Student: Which surface of the target, a YraN family protein from Paenibacillus, does this nanobody cover?

Target: MTKSRKAAGTEGERLAQEHLALYGYEILDVNWRCKAGELDIVAKKDGTLIFVEVRARTASSMHAFGAPQESVDYRKRMKLRRLAEIYLLQTGRSGVPVRFDVIAVTLASIGGASDIRHIQNAL

Starting nanobody: EVQLVESGGGVVQPGGSLRLSCVASRITFPIKIMAWYRQTPGNQRDWLATINYYGETIYADSVKGRFTVSRDNAKNTVYLQMNSLRPEDTALYYCRDALRGYWGQGTLVTVSS

Tutor: A helix running through Arg14, Gln17, Glu18, Ala21, Leu22 and Tyr23, then a short loop and the strand beginning at Glu26. Numbering is sequential along each chain, without an antibody scheme. Residues we name up to 30 are the target's, and the rest are the binder's. All structures and effects on binding here are computed, not measured.

Student: Each trial alters the best design so far, the reference. Take Lys32→Ser/Arg96→Leu/Ala98→Ser. In CDR1, Lys32 forms a salt bridge with Glu18, near the like-charged Arg14. In CDR3, Arg96 rests on Glu26 and Ala98 on Ala21. Stronger binder, weaker binder or no change?

Tutor: Much weaker, by prediction, with no reliable docking. Losing the salt bridge may matter, but no change is isolated.

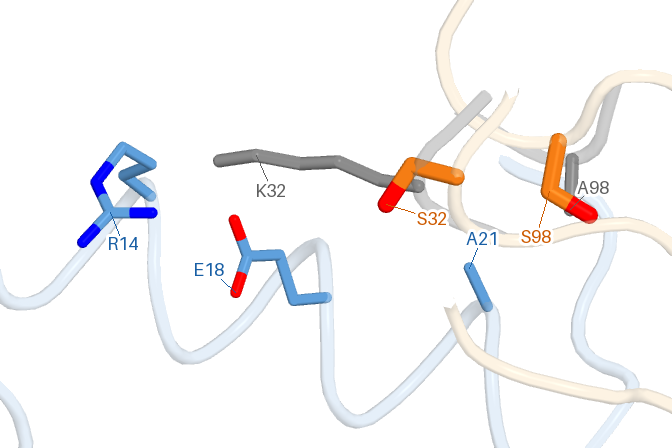
Lys32→Ser/Ala98→Ser overlaid on the reference pose by Arg14, Glu18 and Ala21, with old side chains gray, new ones orange and target residues blue. These views use one predicted model apiece and draw its polar contacts as dashes; the text counts only contacts that most of the models share.

Student: Arg96→Lys/Ala98→Leu/Leu99→Ile stays within CDR3, where Leu99 lies against Glu18 and Ala21. Gain, loss or no change?

Tutor: A large predicted loss. The model cannot place this variant confidently, so there are no contacts to explain why.

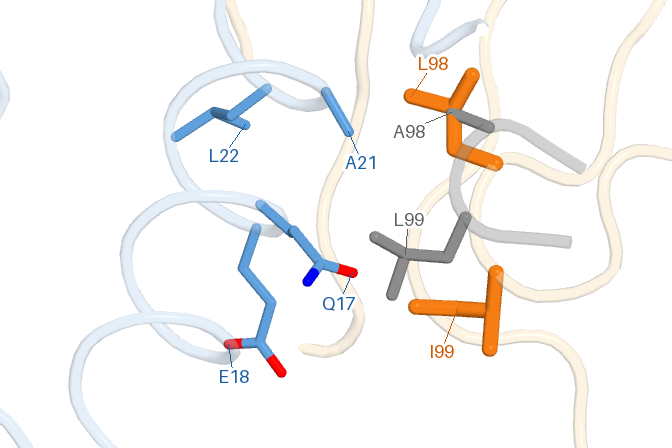
Ala98→Leu/Leu99→Ile overlaid on the reference pose by Gln17, Glu18 and Ala21.

Student: Ile33→Leu/Asn52→Ser/Ala98→Thr. Ile33 in CDR1 meets Glu18 and Ala21, while Asn52 in CDR2 grazes Leu22. True or false: variant and reference bind about equally?

Tutor: False; predicted binding is far worse, with no dependable pose. Even modest substitutions may add up along this helix.

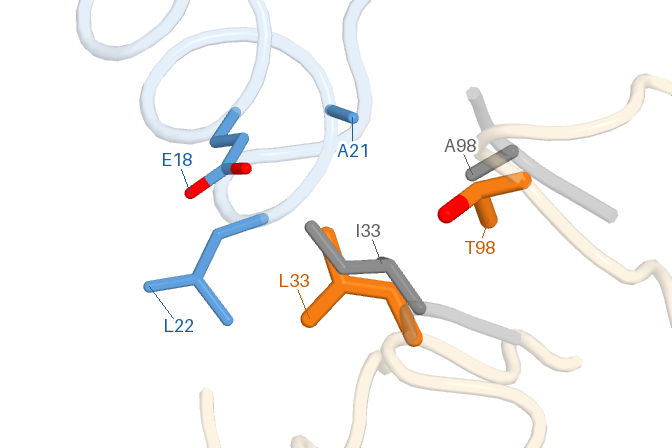
Ile33→Leu/Ala98→Thr beside Glu18, Ala21 and Leu22.

Student: Gly101→Arg changes a CDR3 residue with no steady contact. Stronger, weaker or unchanged?

Tutor: Predicted stronger, so it becomes the reference. Arg101 packs against Ile27 and hydrogen-bonds to the Leu28 backbone. Arg96 trades Glu26 for a hydrogen bond to the Ile27 backbone, Leu99 trades Ala21 for Gln17, and framework Trp103 meets Glu26. Arginine's reach and hydrogen-bond donors probably secure the strand's edge.

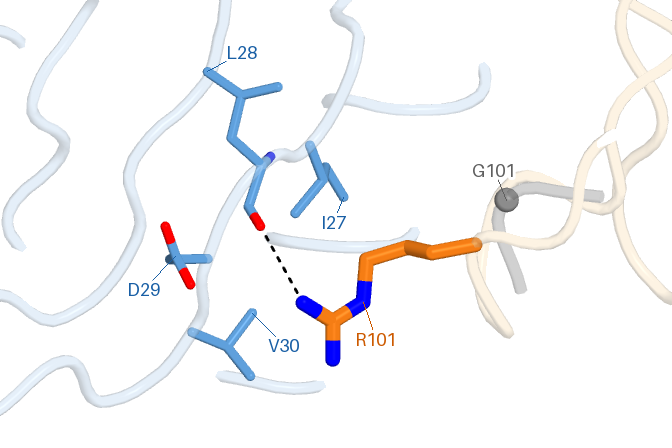
Gly101→Arg beside Ile27, Leu28, Asp29 and Val30.

Student: Lys32→Tyr replaces Glu18's salt-bridge partner. Gain, loss or neither?

Tutor: A predicted loss. Tyr32 leans on Glu18, but a neutral ring apparently cannot make up for the charge pair.

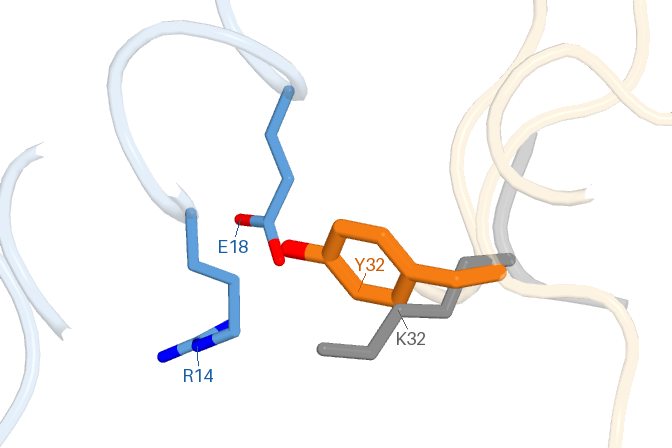
Lys32→Tyr beside Arg14 and Glu18.

Student: Leu99→Phe changes the residue now against Gln17 and Glu18. I claim binding stays about equal.

Tutor: False; it is modelled as far worse, without a trustworthy pose. A rigid ring may be too bulky against the helix.

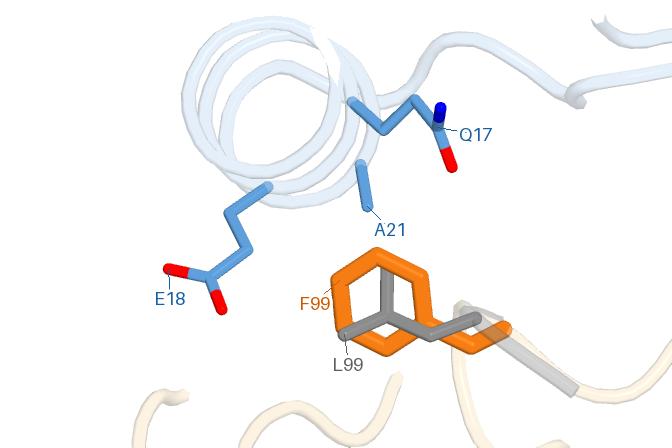
Leu99→Phe beside Gln17, Glu18 and Ala21.

Student: Arg96→Tyr replaces the residue bonded to the Ile27 backbone. Stronger, weaker or the same?

Tutor: Predicted weaker. Tyr96 only brushes Glu26 and Ile27, Lys32 loses its salt bridge, and Leu99 leaves Gln17. Arginine's bond may help seat the whole binder.

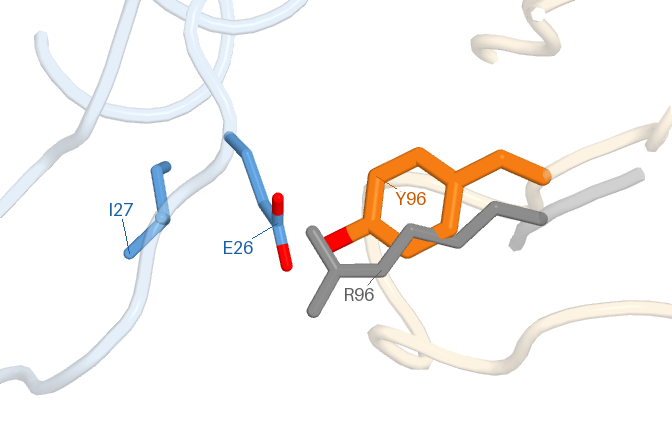
Arg96→Tyr beside Glu26 and Ile27.

Student: And Arg96→Pro, at that same backbone contact: gain, loss or no change?

Tutor: A large computed loss, with no credible docking. Proline cannot donate that hydrogen bond and may also distort the base of CDR3.

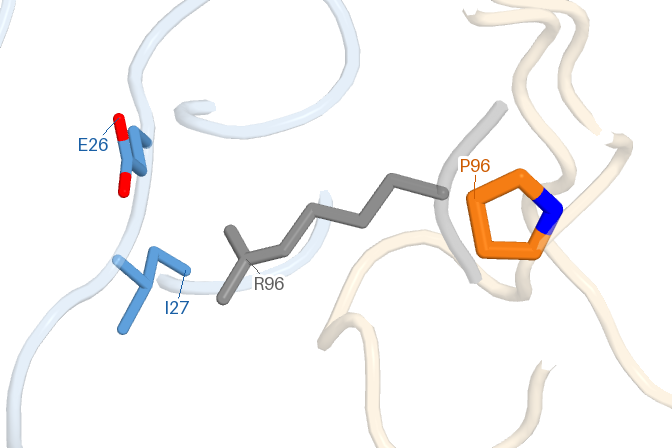
Arg96→Pro beside Glu26 and Ile27.

Student: Ile58→Phe/Leu99→Tyr/Arg101→Val. Ile58 in CDR2 covers Leu22 and Tyr23, while the others meet the helix and strand respectively. About equal to the reference, true or false?

Tutor: False; far worse in prediction, and the pose is uncertain. A ring at 99 again is one suspect among three.

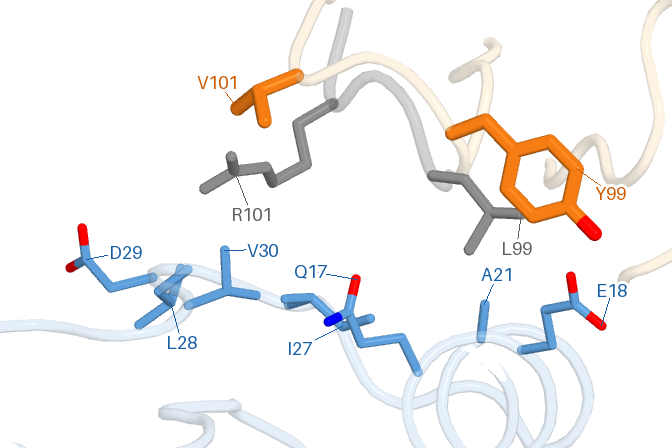
Leu99→Tyr/Arg101→Val overlaid on the reference pose by Gln17, Glu18, Ile27 and Leu28.

Student: Asn52→Trp/Ile58→Met/Leu99→His alters two neighbours of Leu22 and one of Gln17. Stronger, weaker or unchanged?

Tutor: Expected to be much weaker. No convincing complex emerges; added bulk could be responsible, but I cannot say where.

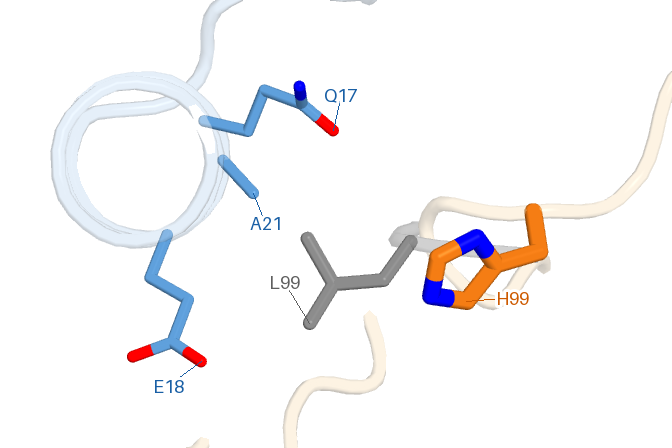
Leu99→His overlaid on the reference pose by Gln17, Glu18 and Ala21.

Student: Lys32→Asn/Ile33→Phe/Leu99→Arg changes three residues touching Glu18. Gain, loss or neither?

Tutor: A large predicted loss, with no settled pose. Removing a charge pair while enlarging two neighbours plausibly spoils the fit.

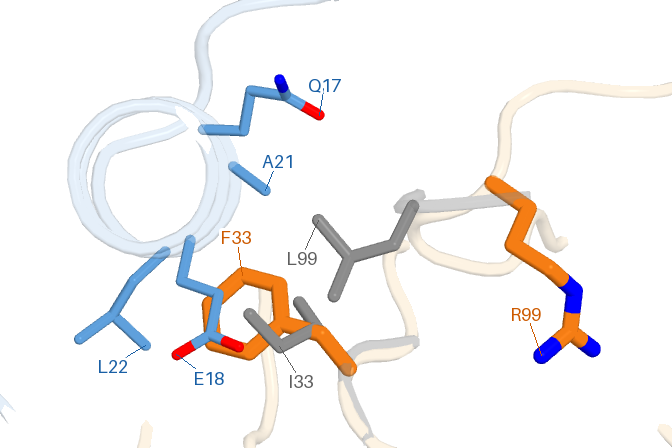
Ile33→Phe/Leu99→Arg overlaid on the reference pose by Gln17, Glu18 and Ala21.

Student: Arg101→Ile changes the contact with Ile27 and Leu28. Is it true that binding stays level?

Tutor: No, it is predicted worse. Ile101 makes no lasting contact, while Arg96 regains Glu26 and Leu99 regains Ala21. Hydrophobicity without reach seems insufficient.

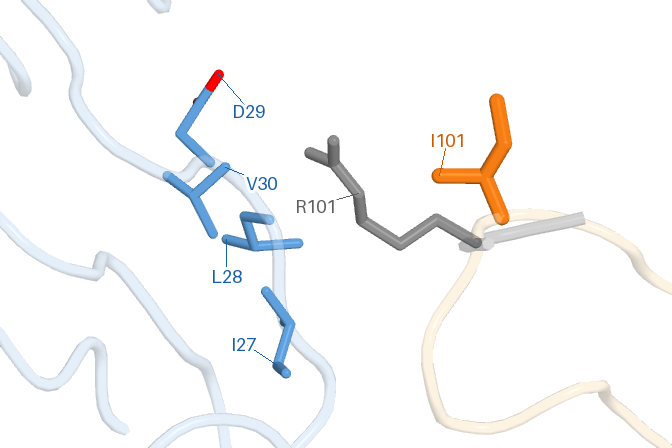
Arg101→Ile beside Ile27 and Leu28.

Student: Glu56→Arg changes a CDR2 residue that just skims Leu22. Stronger, weaker or the same?

Tutor: Stronger in the model, and it joins the reference. Arg56 lies on Leu22 and hydrogen-bonds to Tyr23. Its long stem likely suits the leucine while its polar tip reaches the tyrosine.

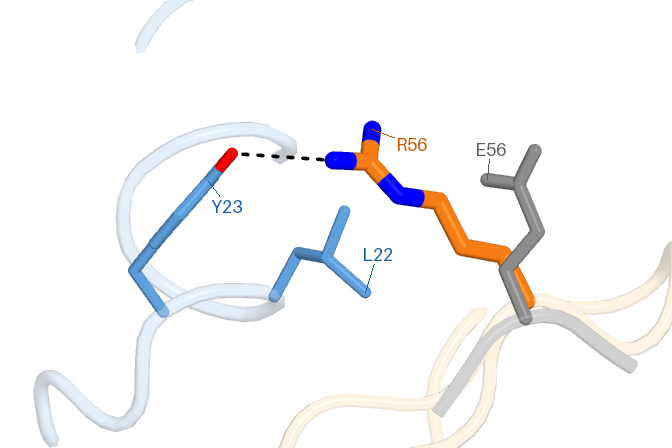
Glu56→Arg beside Leu22 and Tyr23.

Student: Ala98→Ile/Leu99→Ile/Arg101→Lys. Ala98 now grazes Ala21 and Ile27, Leu99 meets Gln17 and Glu18, and Arg101 rests on Ile27. Gain, loss or no change?

Tutor: A large computed loss, and no reliable placement. Similar chemistry need not mean similar shape, though the cause is unresolved.

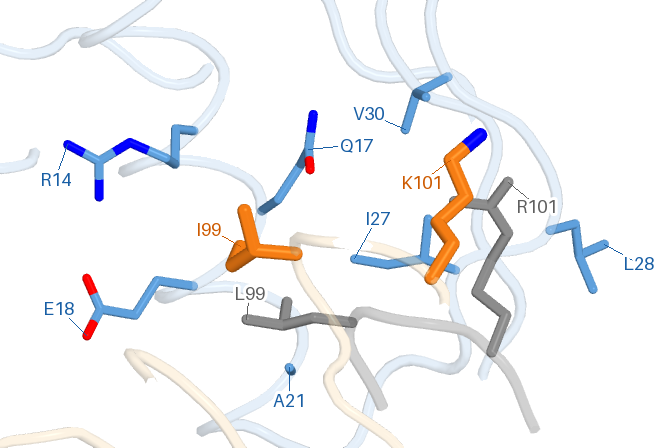
Leu99→Ile/Arg101→Lys beside Gln17, Glu18, Ile27 and Leu28.

Student: Asn52→Asp/Ile58→Thr/Ala98→Tyr alters two light contacts and the cover over Leu22 and Tyr23. True or false: about equal binding?

Tutor: False; predicted far worse, with docking in doubt. Tyrosine may crowd the helix, or threonine may cover too little.

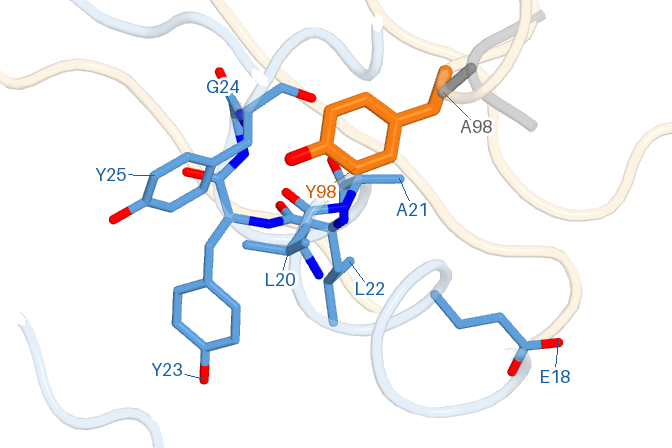
Ala98→Tyr overlaid on the reference pose by Ala21 and Leu22.

Student: Ile33→Leu/Thr50→Tyr/Arg101→Val. Ile33 touches Glu18 and Ala21, Thr50 in CDR2 touches Leu22, and Arg101 touches Ile27. Stronger, weaker or unchanged?

Tutor: Much weaker as modelled, with no dependable pose. Tyrosine may not fit at 50, but Arg101 is gone too.

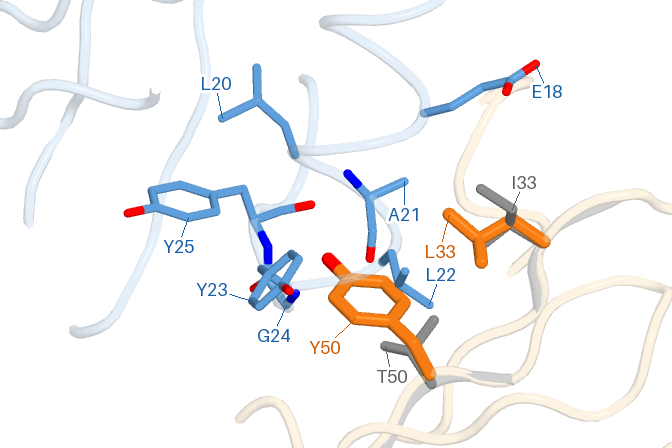
Ile33→Leu/Thr50→Tyr overlaid on the reference pose by Glu18, Ala21 and Leu22.

Student: Lys32→Asp/Ile33→Val/Thr57→Ile. Lys32 pairs with Glu18 near Arg14, Ile33 meets Glu18 and Ala21, and Thr57 in CDR2 has no steady contact. Gain, loss or neither?

Tutor: A predicted gain, and all three carry forward. Asp32 pairs with Arg14, though it sits near the like-charged Glu18. Val33 keeps only Glu18, Ile57 has no steady partner, and Leu99 leaves Glu18. Thr50 gains packing and a backbone hydrogen bond with Ala21. Smaller side chains may let the helix settle closer, but the credit cannot be divided.

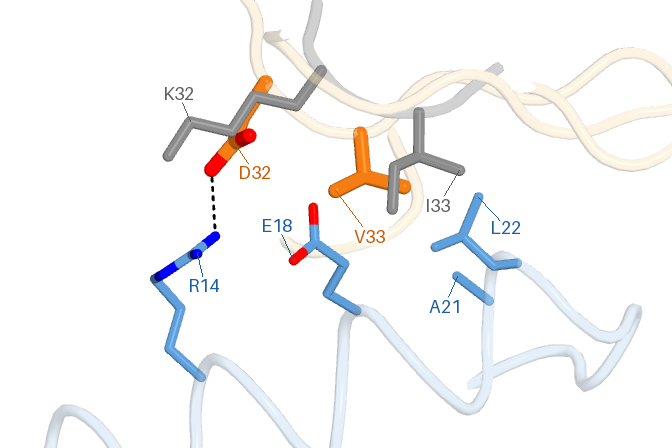
Lys32→Asp/Ile33→Val beside Arg14, Glu18 and Ala21.

Student: Arg101→Ser changes the residue lying on Ile27 and Leu28. I claim the two bind about equally.

Tutor: False; the variant is predicted far worse. Ser101 scarcely reaches Ile27, and Arg96 picks up Glu26 again. Like isoleucine, serine is probably too short.

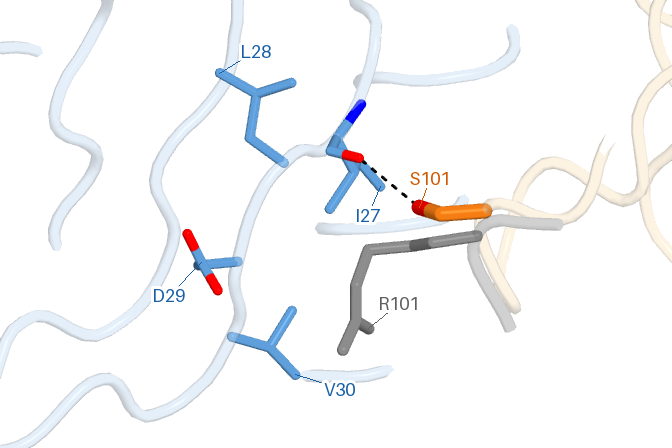
Arg101→Ser beside Ile27 and Leu28.

Student: Thr50→Tyr/Arg56→Asn/Arg101→Lys. Thr50 holds Ala21 and Leu22, Arg56 holds Leu22 and Tyr23, and Arg101 holds the strand. Stronger, weaker or the same?

Tutor: Much weaker by prediction, with no credible complex. Three contact sites change together, so none takes the blame alone.

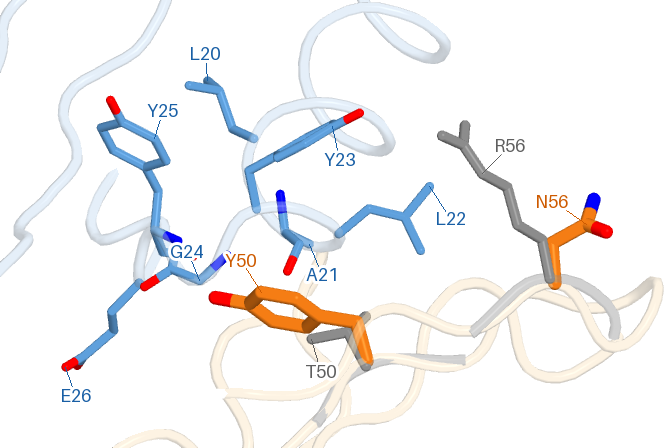
Thr50→Tyr/Arg56→Asn overlaid on the reference pose by Ala21, Leu22 and Tyr23.

Student: Which design is best overall?

Tutor: The one with Lys32→Asp/Ile33→Val/Glu56→Arg/Thr57→Ile/Gly101→Arg. It is predicted to bind far better than the start, with a confidently modelled interface.

Final nanobody: EVQLVESGGGVVQPGGSLRLSCVASRITFPIDVMAWYRQTPGNQRDWLATINYYGRIIYADSVKGRFTVSRDNAKNTVYLQMNSLRPEDTALYYCRDALRRYWGQGTLVTVSS

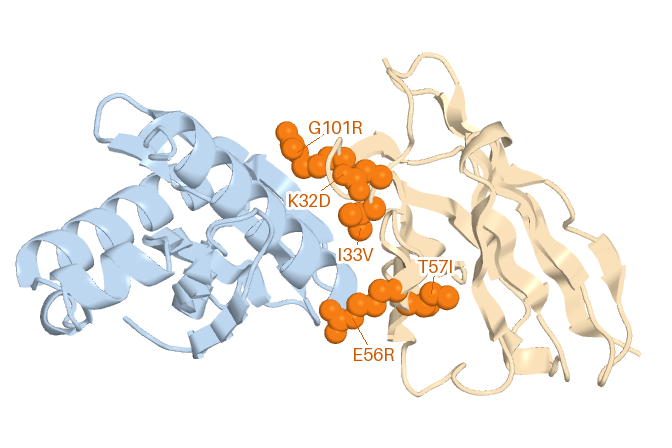
The final complex, with target pale blue, binder pale orange and side chains that differ from the start as orange spheres.

Student: So what does this target want from a binder?

Tutor: The predictions favor long side chains with hydrogen-bond donors at the strand: Arg96 to the Ile27 backbone and Arg101 across Ile27 and Leu28, with Trp103 on Glu26. Around Leu22 and Tyr23, they favor Arg56, alongside the packing of Ile58 and framework Trp47.

Along the helix, they favor a charge at 32 that pairs with Arg14 or Glu18, and modest side chains nearby: Val33 and the hydrogen-bonding Asn52 at Glu18, Thr50 at Ala21, and Leu99 at Gln17.

Avoid tyrosine at 32, tyrosine or proline at 96, phenylalanine at 99 and short residues at 101. Rings at 33, 50, 52, 58 and 98 also look unpromising, but they appear only alongside other changes, so that evidence is weaker.